Biochemist: Which surface does this 71-residue minibinder cover on aspartate-semialdehyde dehydrogenase from Altererythrobacter?

Target: MKWIAALPLFALLACSPAADEGAAEEAAVAPVPEPAKPSVNLDATGITVPAQDGQAAVQVAFGTERGQVEDALASALGSIKERASQSECPAGVISTTVYDGIVLNFQGGNFVGWMASGGDYVPDLPRAELAEAAGGLTEVTDSTLGAEFYLGKEGDPVISFLFDSDGDTAKVSRLWAGTNCILR

Starting binder: RKMSAFSLRLLIRYFIRKGMRENPGISEEELHKLVNKKLREYFKENGDEEGYQEGFSLTKEEFEEYMKEVQ

Folding the sequences together gives this model.
């Protein structure tokens, strides 16, 4: 039984233009153990539910309507803990759907960003290993948030990382993409 | 406890890049074997009994897809 490796790959590290997901042969069945819930791939332009149980992967891109986003991600993210609004954001008013360990952001009813801060959504690699996995991370110099880095090219969609300390062994405390309520 | 698909993919990419860095000129076939060995060791060390006991490994096709992404 083969994994549909193309799906995990083009969701990884958020260098996934929308065209990444279109492989016709991606329907190959991955060997799926019976985990408690499906996992997701996080990327710079949205969230992907990997193919499983005879279903093709589902790419949930920024710009998708809120109801569709919540429906598509319900089985992967579990129960909604809260829906709220954040009105004092530099990016403007942001409506949120809060899950255990990850928050989805909406403006005008459309998916615009995500932030992961807990659970299995936060990678457990130390900074040096994460940087190597990603092919490099770019430091945000003089960040008021602390040890802030991003993955991707400036001017393109990126995934941002905040580490809990300086140095090669620091752990990720938060990661995010798209529009978020970031108070600097 | 099961790591997310995102975290697993980052771990796989890490072992591929580290393997190439530490073994300049390694063949793709030998790198595949090395990466699978490192994944098995990682899951044993970090208490992923399911991954370790099932002999978690990437198929040739899965590995080739990851290779495309890191190159």
């Amino acid at each position: 039984m083969k994994w549909i490796a193309a799906l995990p790959l083009f969701a990884l590290l958020a260098c996934s233009p929308a065209a990444d997901e279109g492989a016709a042969e991606e329907a190959a069945v991955a060997p799926v153990p019976e985990p408690a819930k499906p996992s997701v791939n996080l990327d710079a332009t949205g969230i992907t539910v990997p193919a499983q149980d005879g279903q093709a992967a589902v790419q949930v891109a920024f710009g998708t309507e809120r109801g569709q986003v919540e429906d598509a991600l319900a089985s992967a993210l579990g129960s909604i803990k809260e829906r709220a609004s954040q009105s004092e954001c530099p990016a403007g008013v942001i409506s949120t759907t809060v899950y255990d360990g990850i928050v989805l952001n909406f403006q005008g009813g459309n998916f615009v960003g995500w932030m992961a801060s807990g659970g299995d959504y936060v990678p457990d690699l130390p900074r040096a290993e994460l940087a190597e996995a990603a092919g490099g991370l770019t430091e945000v110099t003089d960040s008021t948030l602390g040890a802030e880095f991003y993955l991707g090219k400036e001017g393109d969609p990126v995934i941002s990382f905040l580490f809990d300390s300086d140095g090669d062994t620091a752990k990720v405390s938060r990661l995010w993409a798209g529009t978020n309520c970031i108070l600097r | 406890r099961k790591m997310s698909a995102f975290s697993l993919r980052l771990l796989i990419r890490y072992f591929i890049r580290k393997g190439m860095r530490e073994n300049p000129g390694i063949s793709e076939e030998e790198l595949h074997k090395l990466v699978n060995k490192k994944l098995r060791e990682y899951f044993k060390e970090n208490g992923d009994e399911e991954g370790y006991q099932e002999g978690f490994s990437l198929t040739k096709e899965e590995f080739e897809e990851y290779m495309k992404e890191v190159q």

Structural biologist: Its first helix lies across a nonpolar patch formed by the target's L42, P123 and L175, and continues along the target helix bearing E129, L130, E132 and A133. All structures and binding outcomes here are computed predictions, not measurements.

Biochemist: Each round edits the best design so far, the parent. How does binding shift, if at all, with R13L in the first helix?

Structural biologist: It shifts upward in the prediction, so this becomes the parent. Arginine touches the target's A133 and hydrogen-bonds to its backbone. Leucine gives up that bond but keeps the contact as the binder resettles. A nonpolar side chain may better suit alanine's methyl group.

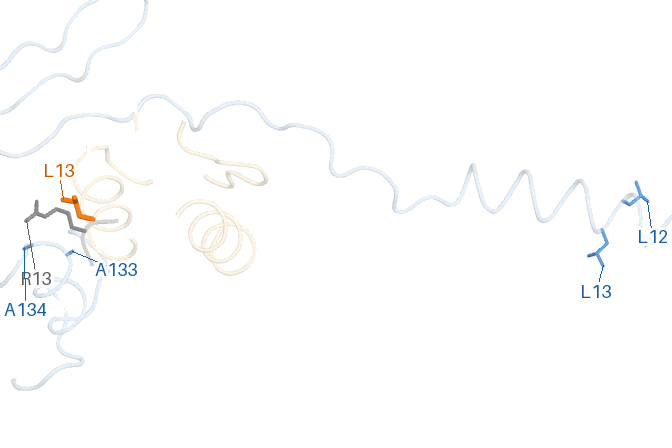
R13L, with the old side chain gray, the new one orange, and target residues including A133 and A134 blue. Dashes in these pictures mark polar contacts in a single prediction; some don't hold up in repeat predictions, and the text doesn't count them.

Biochemist: What is the net effect of F6H, near that helix's start?

Structural biologist: A large net loss in predicted binding. Phenylalanine rests against the target's L42, P123 and L175, with a backbone hydrogen bond to V40. Histidine reaches only Y121 and P123 in an altered pose, although binder K18 now meets target E132. The smaller, polar ring probably suits this greasy patch poorly.

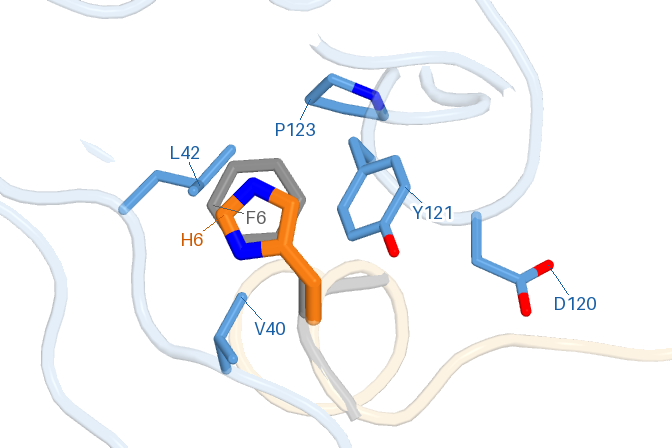
F6H near target V40, L42, Y121 and P123, with the old binder laid onto the new pose.

Biochemist: True or false: with R21Y, farther along the helix, the binder no longer binds as well as the parent.

Structural biologist: True, it is predicted to bind far less well. R21 forms a salt bridge with target E132, which neutral tyrosine cannot replace. That is the likely cause, though the variant has no reliable placement to inspect.

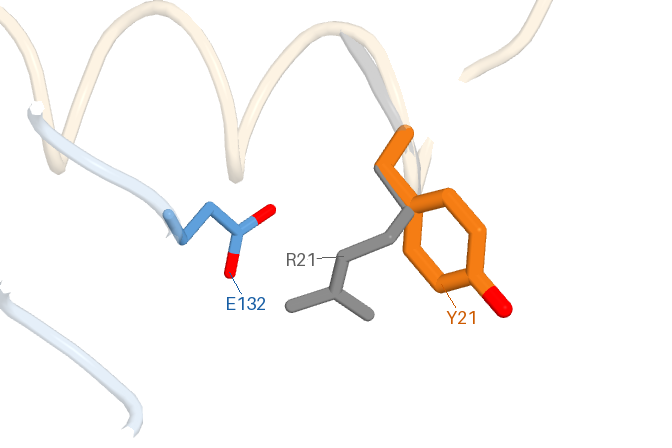
R21Y laid onto the parent's pose, beside target E132.

Biochemist: Identify the impact of A5M, early in the first helix, on binding strength.

Structural biologist: Predicted strength decreases. Alanine just grazes the target's P38, S39, V40, N41 and P50. Methionine leans on P50, the binder moves, and its K2 meets target A36. The longer side chain may gain these contacts at the expense of the overall fit.

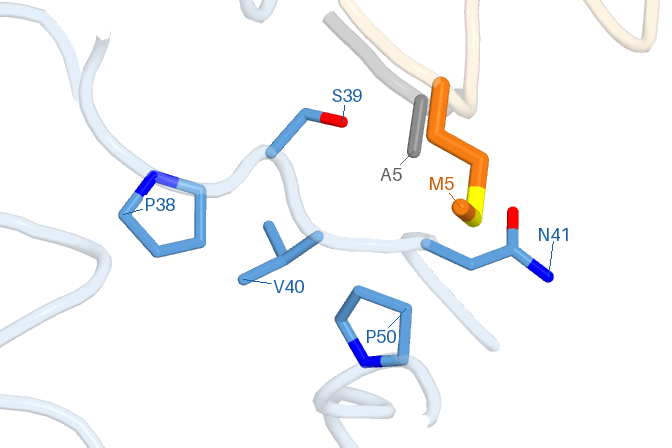
A5M beside target P38 to N41 and P50.

Biochemist: Does A5G, together with the loop edit Q53E, make it bind less or more avidly?

Structural biologist: Less avidly, as modelled. Glycine's backbone hydrogen-bonds to target S39 and V40, while position 53 loses its faint touch on V32. In the shifted pose, binder K2 and S4 make backbone hydrogen bonds with target D120, S4 loses its packing there, and binder F6 reaches target I159. These contacts don't explain the decline, and neither edit can be singled out.

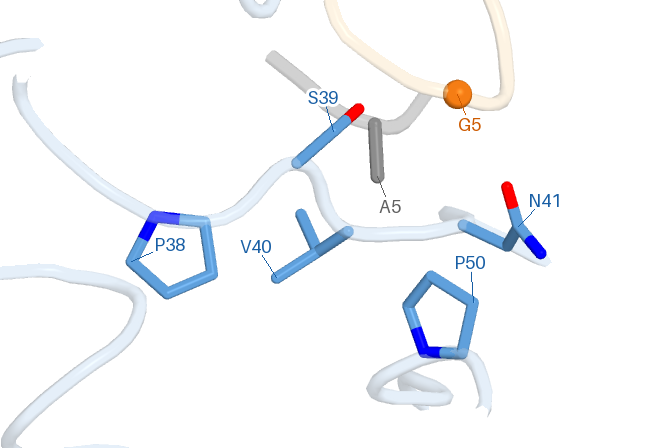
A5G beside target P38 to N41 and P50.

Biochemist: How does binding shift with R17D in the first helix and E54I in the loop?

Structural biologist: Sharply downward in the prediction, with no dependable pose. The parent's R17 lies against target E132, A133 and G135 and hydrogen-bonds to the A133 backbone, whereas its E54 only brushes V29. A short, negative aspartate near E132 is the likelier culprit, but the edits come together.

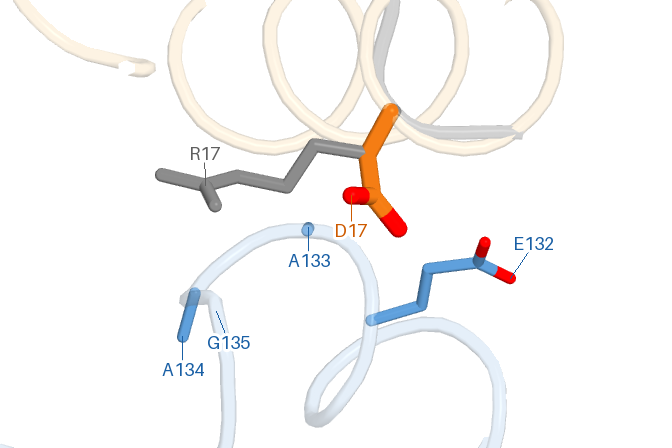
R17D laid onto the parent's pose, near target E132 to G135.

Biochemist: What is the net effect of R9H with L13F, both in the first helix?

Structural biologist: A net loss in computed binding. R9 skims target N41, while histidine finds no lasting partner. Phenylalanine touches target A133 as leucine does, with a change of pose. Its bulk brings no new partner, though either edit could be responsible.

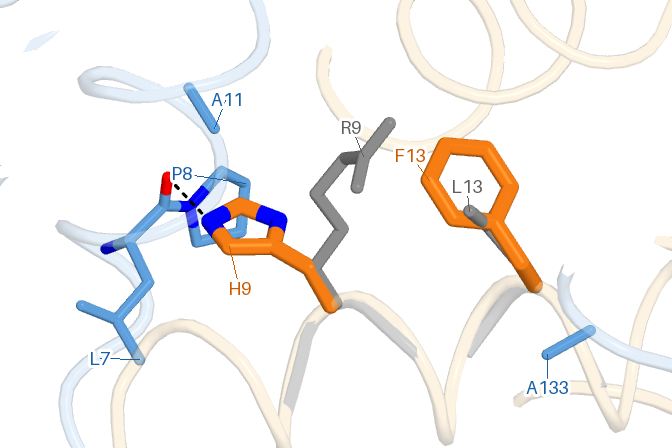
R9H and L13F with target L7, P8, A11 and A133, the old binder laid onto the new pose.

Biochemist: True or false: with A5F and Y14V in that helix, binding falls below the parent's.

Structural biologist: True, predicted binding is far weaker, and the binder cannot be placed with confidence. The parent's Y14 spans target E129, E132 and A133, a reach valine probably lacks. Phenylalanine at position 5 might also crowd the target loop that alanine only grazes.

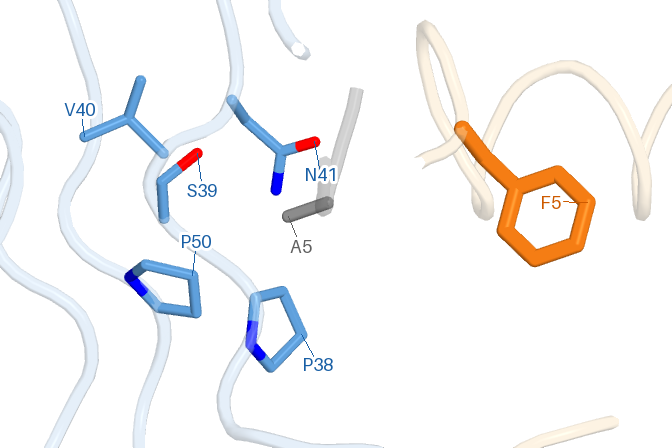
A5F laid onto the parent's pose, beside target P38 to N41 and P50.

Biochemist: Identify the impact of Y42H, in the binder's second helix.

Structural biologist: Computed binding strength is essentially unaffected, so the parent stays. Neither ring holds a steady contact with the target. The pose adjusts and binder S7 gains a hydrogen bond to the backbone of target D124, without evident benefit.

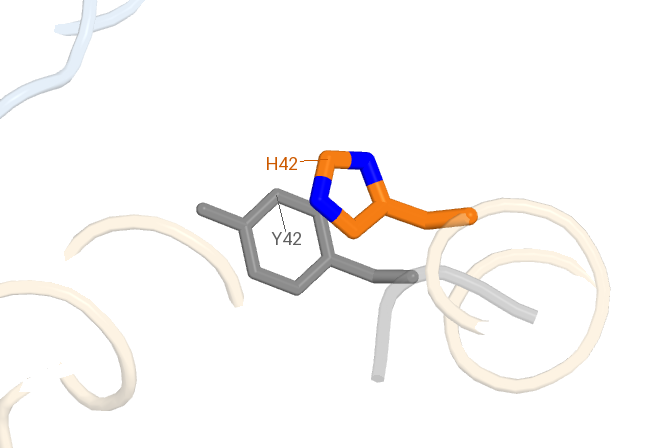
Y42H, with no target residue close enough to draw.

Biochemist: Does the variant with A5I and Y14Q bind less or more avidly?

Structural biologist: Far less avidly, by prediction. Isoleucine settles against target S39 and V40, and glutamine keeps E132 and A133 but loses E129. As the binder moves, its R17 leaves target G135. Losing the broad aromatic face, adding bulk at position 5, or both could account for it.

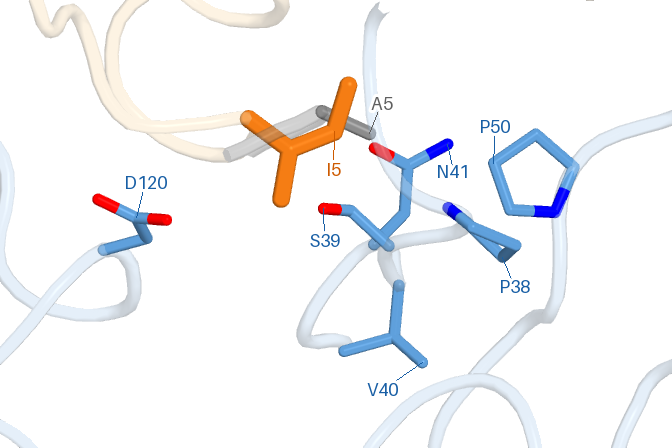
A5I among target P38 to N41, P50 and D120.

Biochemist: Which way does binding shift with L13F and R21L?

Structural biologist: Steeply downward in the model, leaving no trustworthy pose. In the parent, L13 touches target A133 and R21 pairs with E132. Leucine cannot supply that charge, which echoes R21Y, although L13F may contribute too.

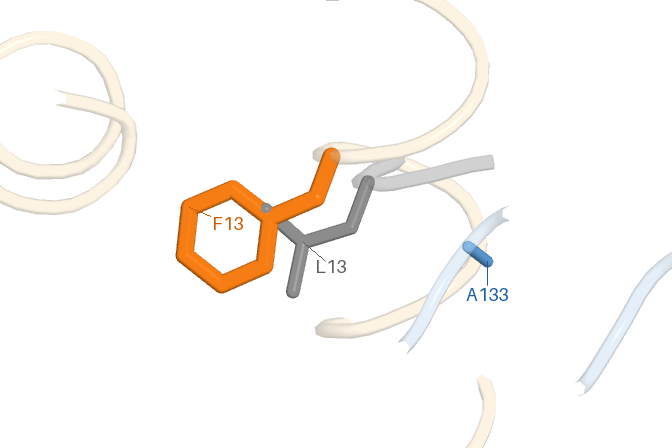
L13F beside target A133.

Biochemist: What is the net effect of F6V?

Structural biologist: A large net loss in expected binding, and the placement becomes uncertain. Valine is nonpolar but probably too short to span the target's L42, P123 and L175. Together with F6H, this suggests the patch needs both size and hydrophobicity.

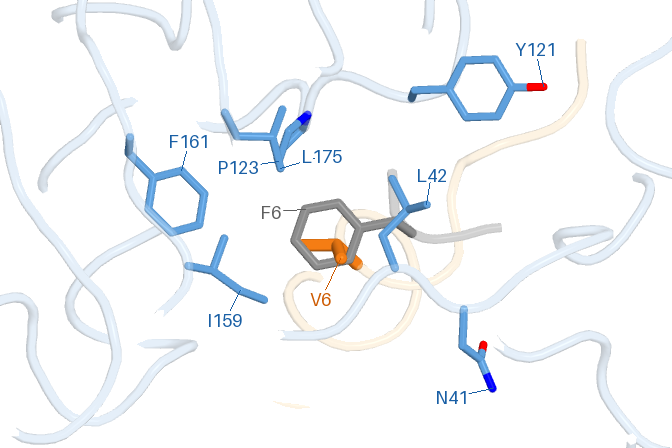
F6V among target residues including L42, P123 and L175.

Biochemist: True or false: Q53Y leaves the binder binding less well.

Structural biologist: False; it is predicted to bind about as well, and the parent is kept. Glutamine scarcely reaches target V32, and tyrosine has no stable partner in the adjusted pose, so little seems to be at stake.

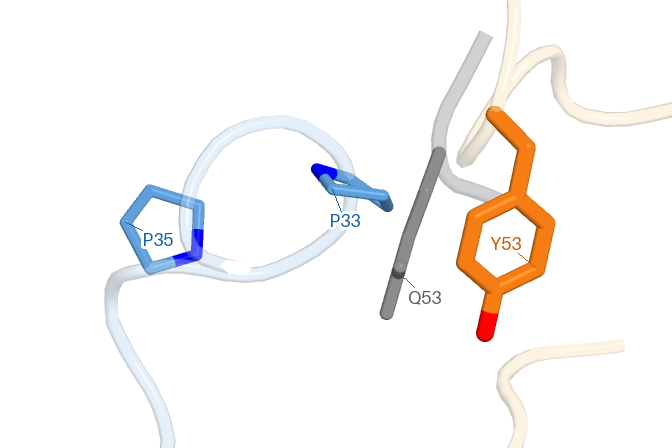
Q53Y near target P33 and P35.

Biochemist: Identify the impact of L10F with R17I, both in the first helix.

Structural biologist: Predicted binding strength decreases greatly, and no convincing pose emerges. L10 nestles among target P123, L130 and A133, where phenylalanine may be too large. Isoleucine cannot reproduce R17's side-chain hydrogen bond to the A133 backbone. Their separate costs are unknown.

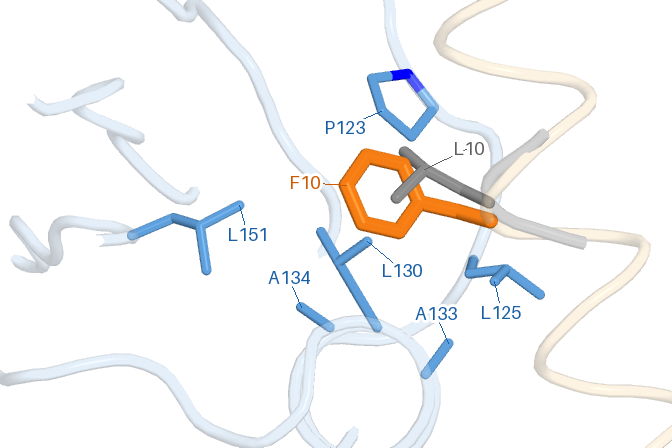
L10F among target residues including P123, L125, L130 and A133.

Biochemist: With A5V and R17K, does it bind less or more avidly?

Structural biologist: Much less avidly in the prediction, with no secure placement. Lysine keeps the charge but lacks arginine's flat guanidinium group, which may matter around target E132, A133 and G135. Branched valine could equally disturb alanine's light fit beside target S39 and V40.

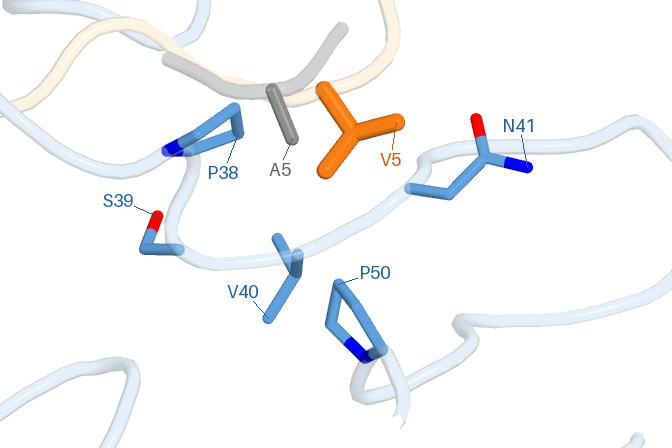
A5V beside target P38 to N41 and P50.

Biochemist: How does binding shift with A5N and E54L?

Structural biologist: Far downward, as computed, and the pose is unresolved. The parent's A5 only skims the target loop around S39, and its E54 hardly meets target V29. Such light contacts don't explain so large a loss.

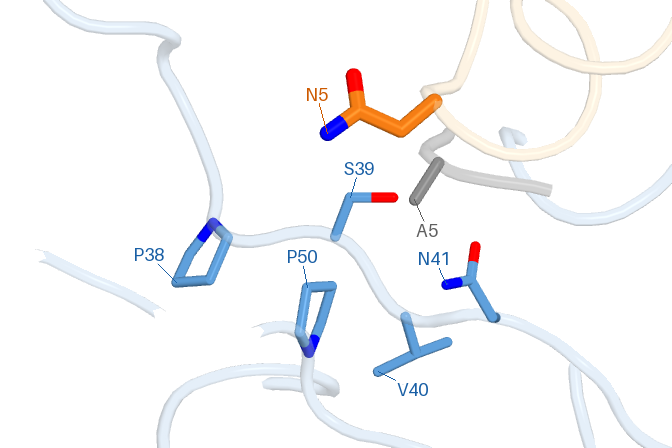
A5N beside target P38 to N41 and P50.

Biochemist: What is the net effect of Y42R in the second helix with S57T in the loop?

Structural biologist: A large net gain in predicted binding, and both edits are carried forward. Where tyrosine has no steady partner, arginine forms a salt bridge with target E129. Position 57 makes no lasting contact before or after. The pose shifts, bringing binder F6 against target Y121 and letting binder S7 hydrogen-bond to the D124 backbone. That bond also appears with Y42H without a gain, so the salt bridge is the more plausible cause, though no variant separates Y42R from S57T.

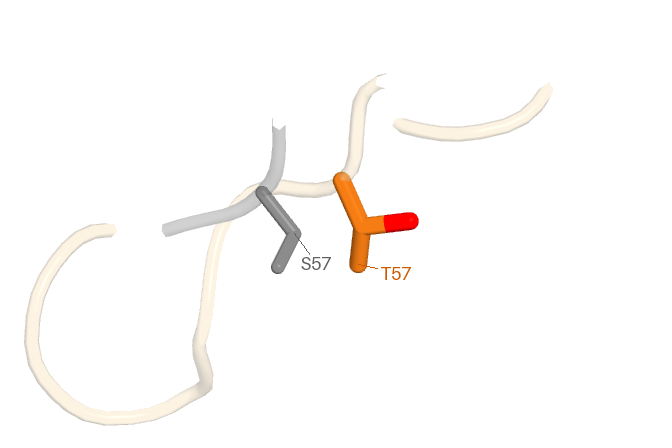
S57T, with no target residue close enough to draw.

Biochemist: Which design ranks best overall?

Structural biologist: The one carrying R13L, Y42R and S57T, predicted to bind far better than the start, with a confidently modelled interface.

Its sequence: RKMSAFSLRLLILYFIRKGMRENPGISEEELHKLVNKKLRERFKENGDEEGYQEGFTLTKEEFEEYMKEVQ

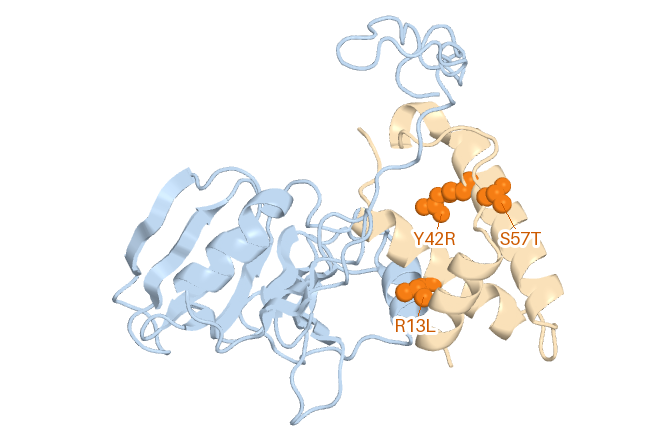
The whole final complex, with the target pale blue, the binder pale orange, and side chains that differ from the start as orange spheres.

Biochemist: What does this target want from a binder?

Structural biologist: The predictions favor a helix with a nonpolar face, flanked by positive charges. On the binder, that means phenylalanine at position 6 against target Y121, P123 and L175, leucine at 10 among P123, L125, L130 and A133, and leucine at 13 over A133. Binder Y14 and R17 cover the target helix around E132 and A133, while arginines at 21 and 42 pair with target E132 and E129, respectively. Single edits support the choices at 6, 13 and 21; those at 10, 14, 17 and 42 rest on contacts and paired edits.

The predictions also favor keeping alanine at binder position 5, since every variant replacing it fares worse, though only methionine is tested alone. They argue against a smaller or polar residue at 6, against removing the positive charge facing target E132, and, more tentatively, against extra bulk at 10 or 13 and shorter side chains at 14 or 17.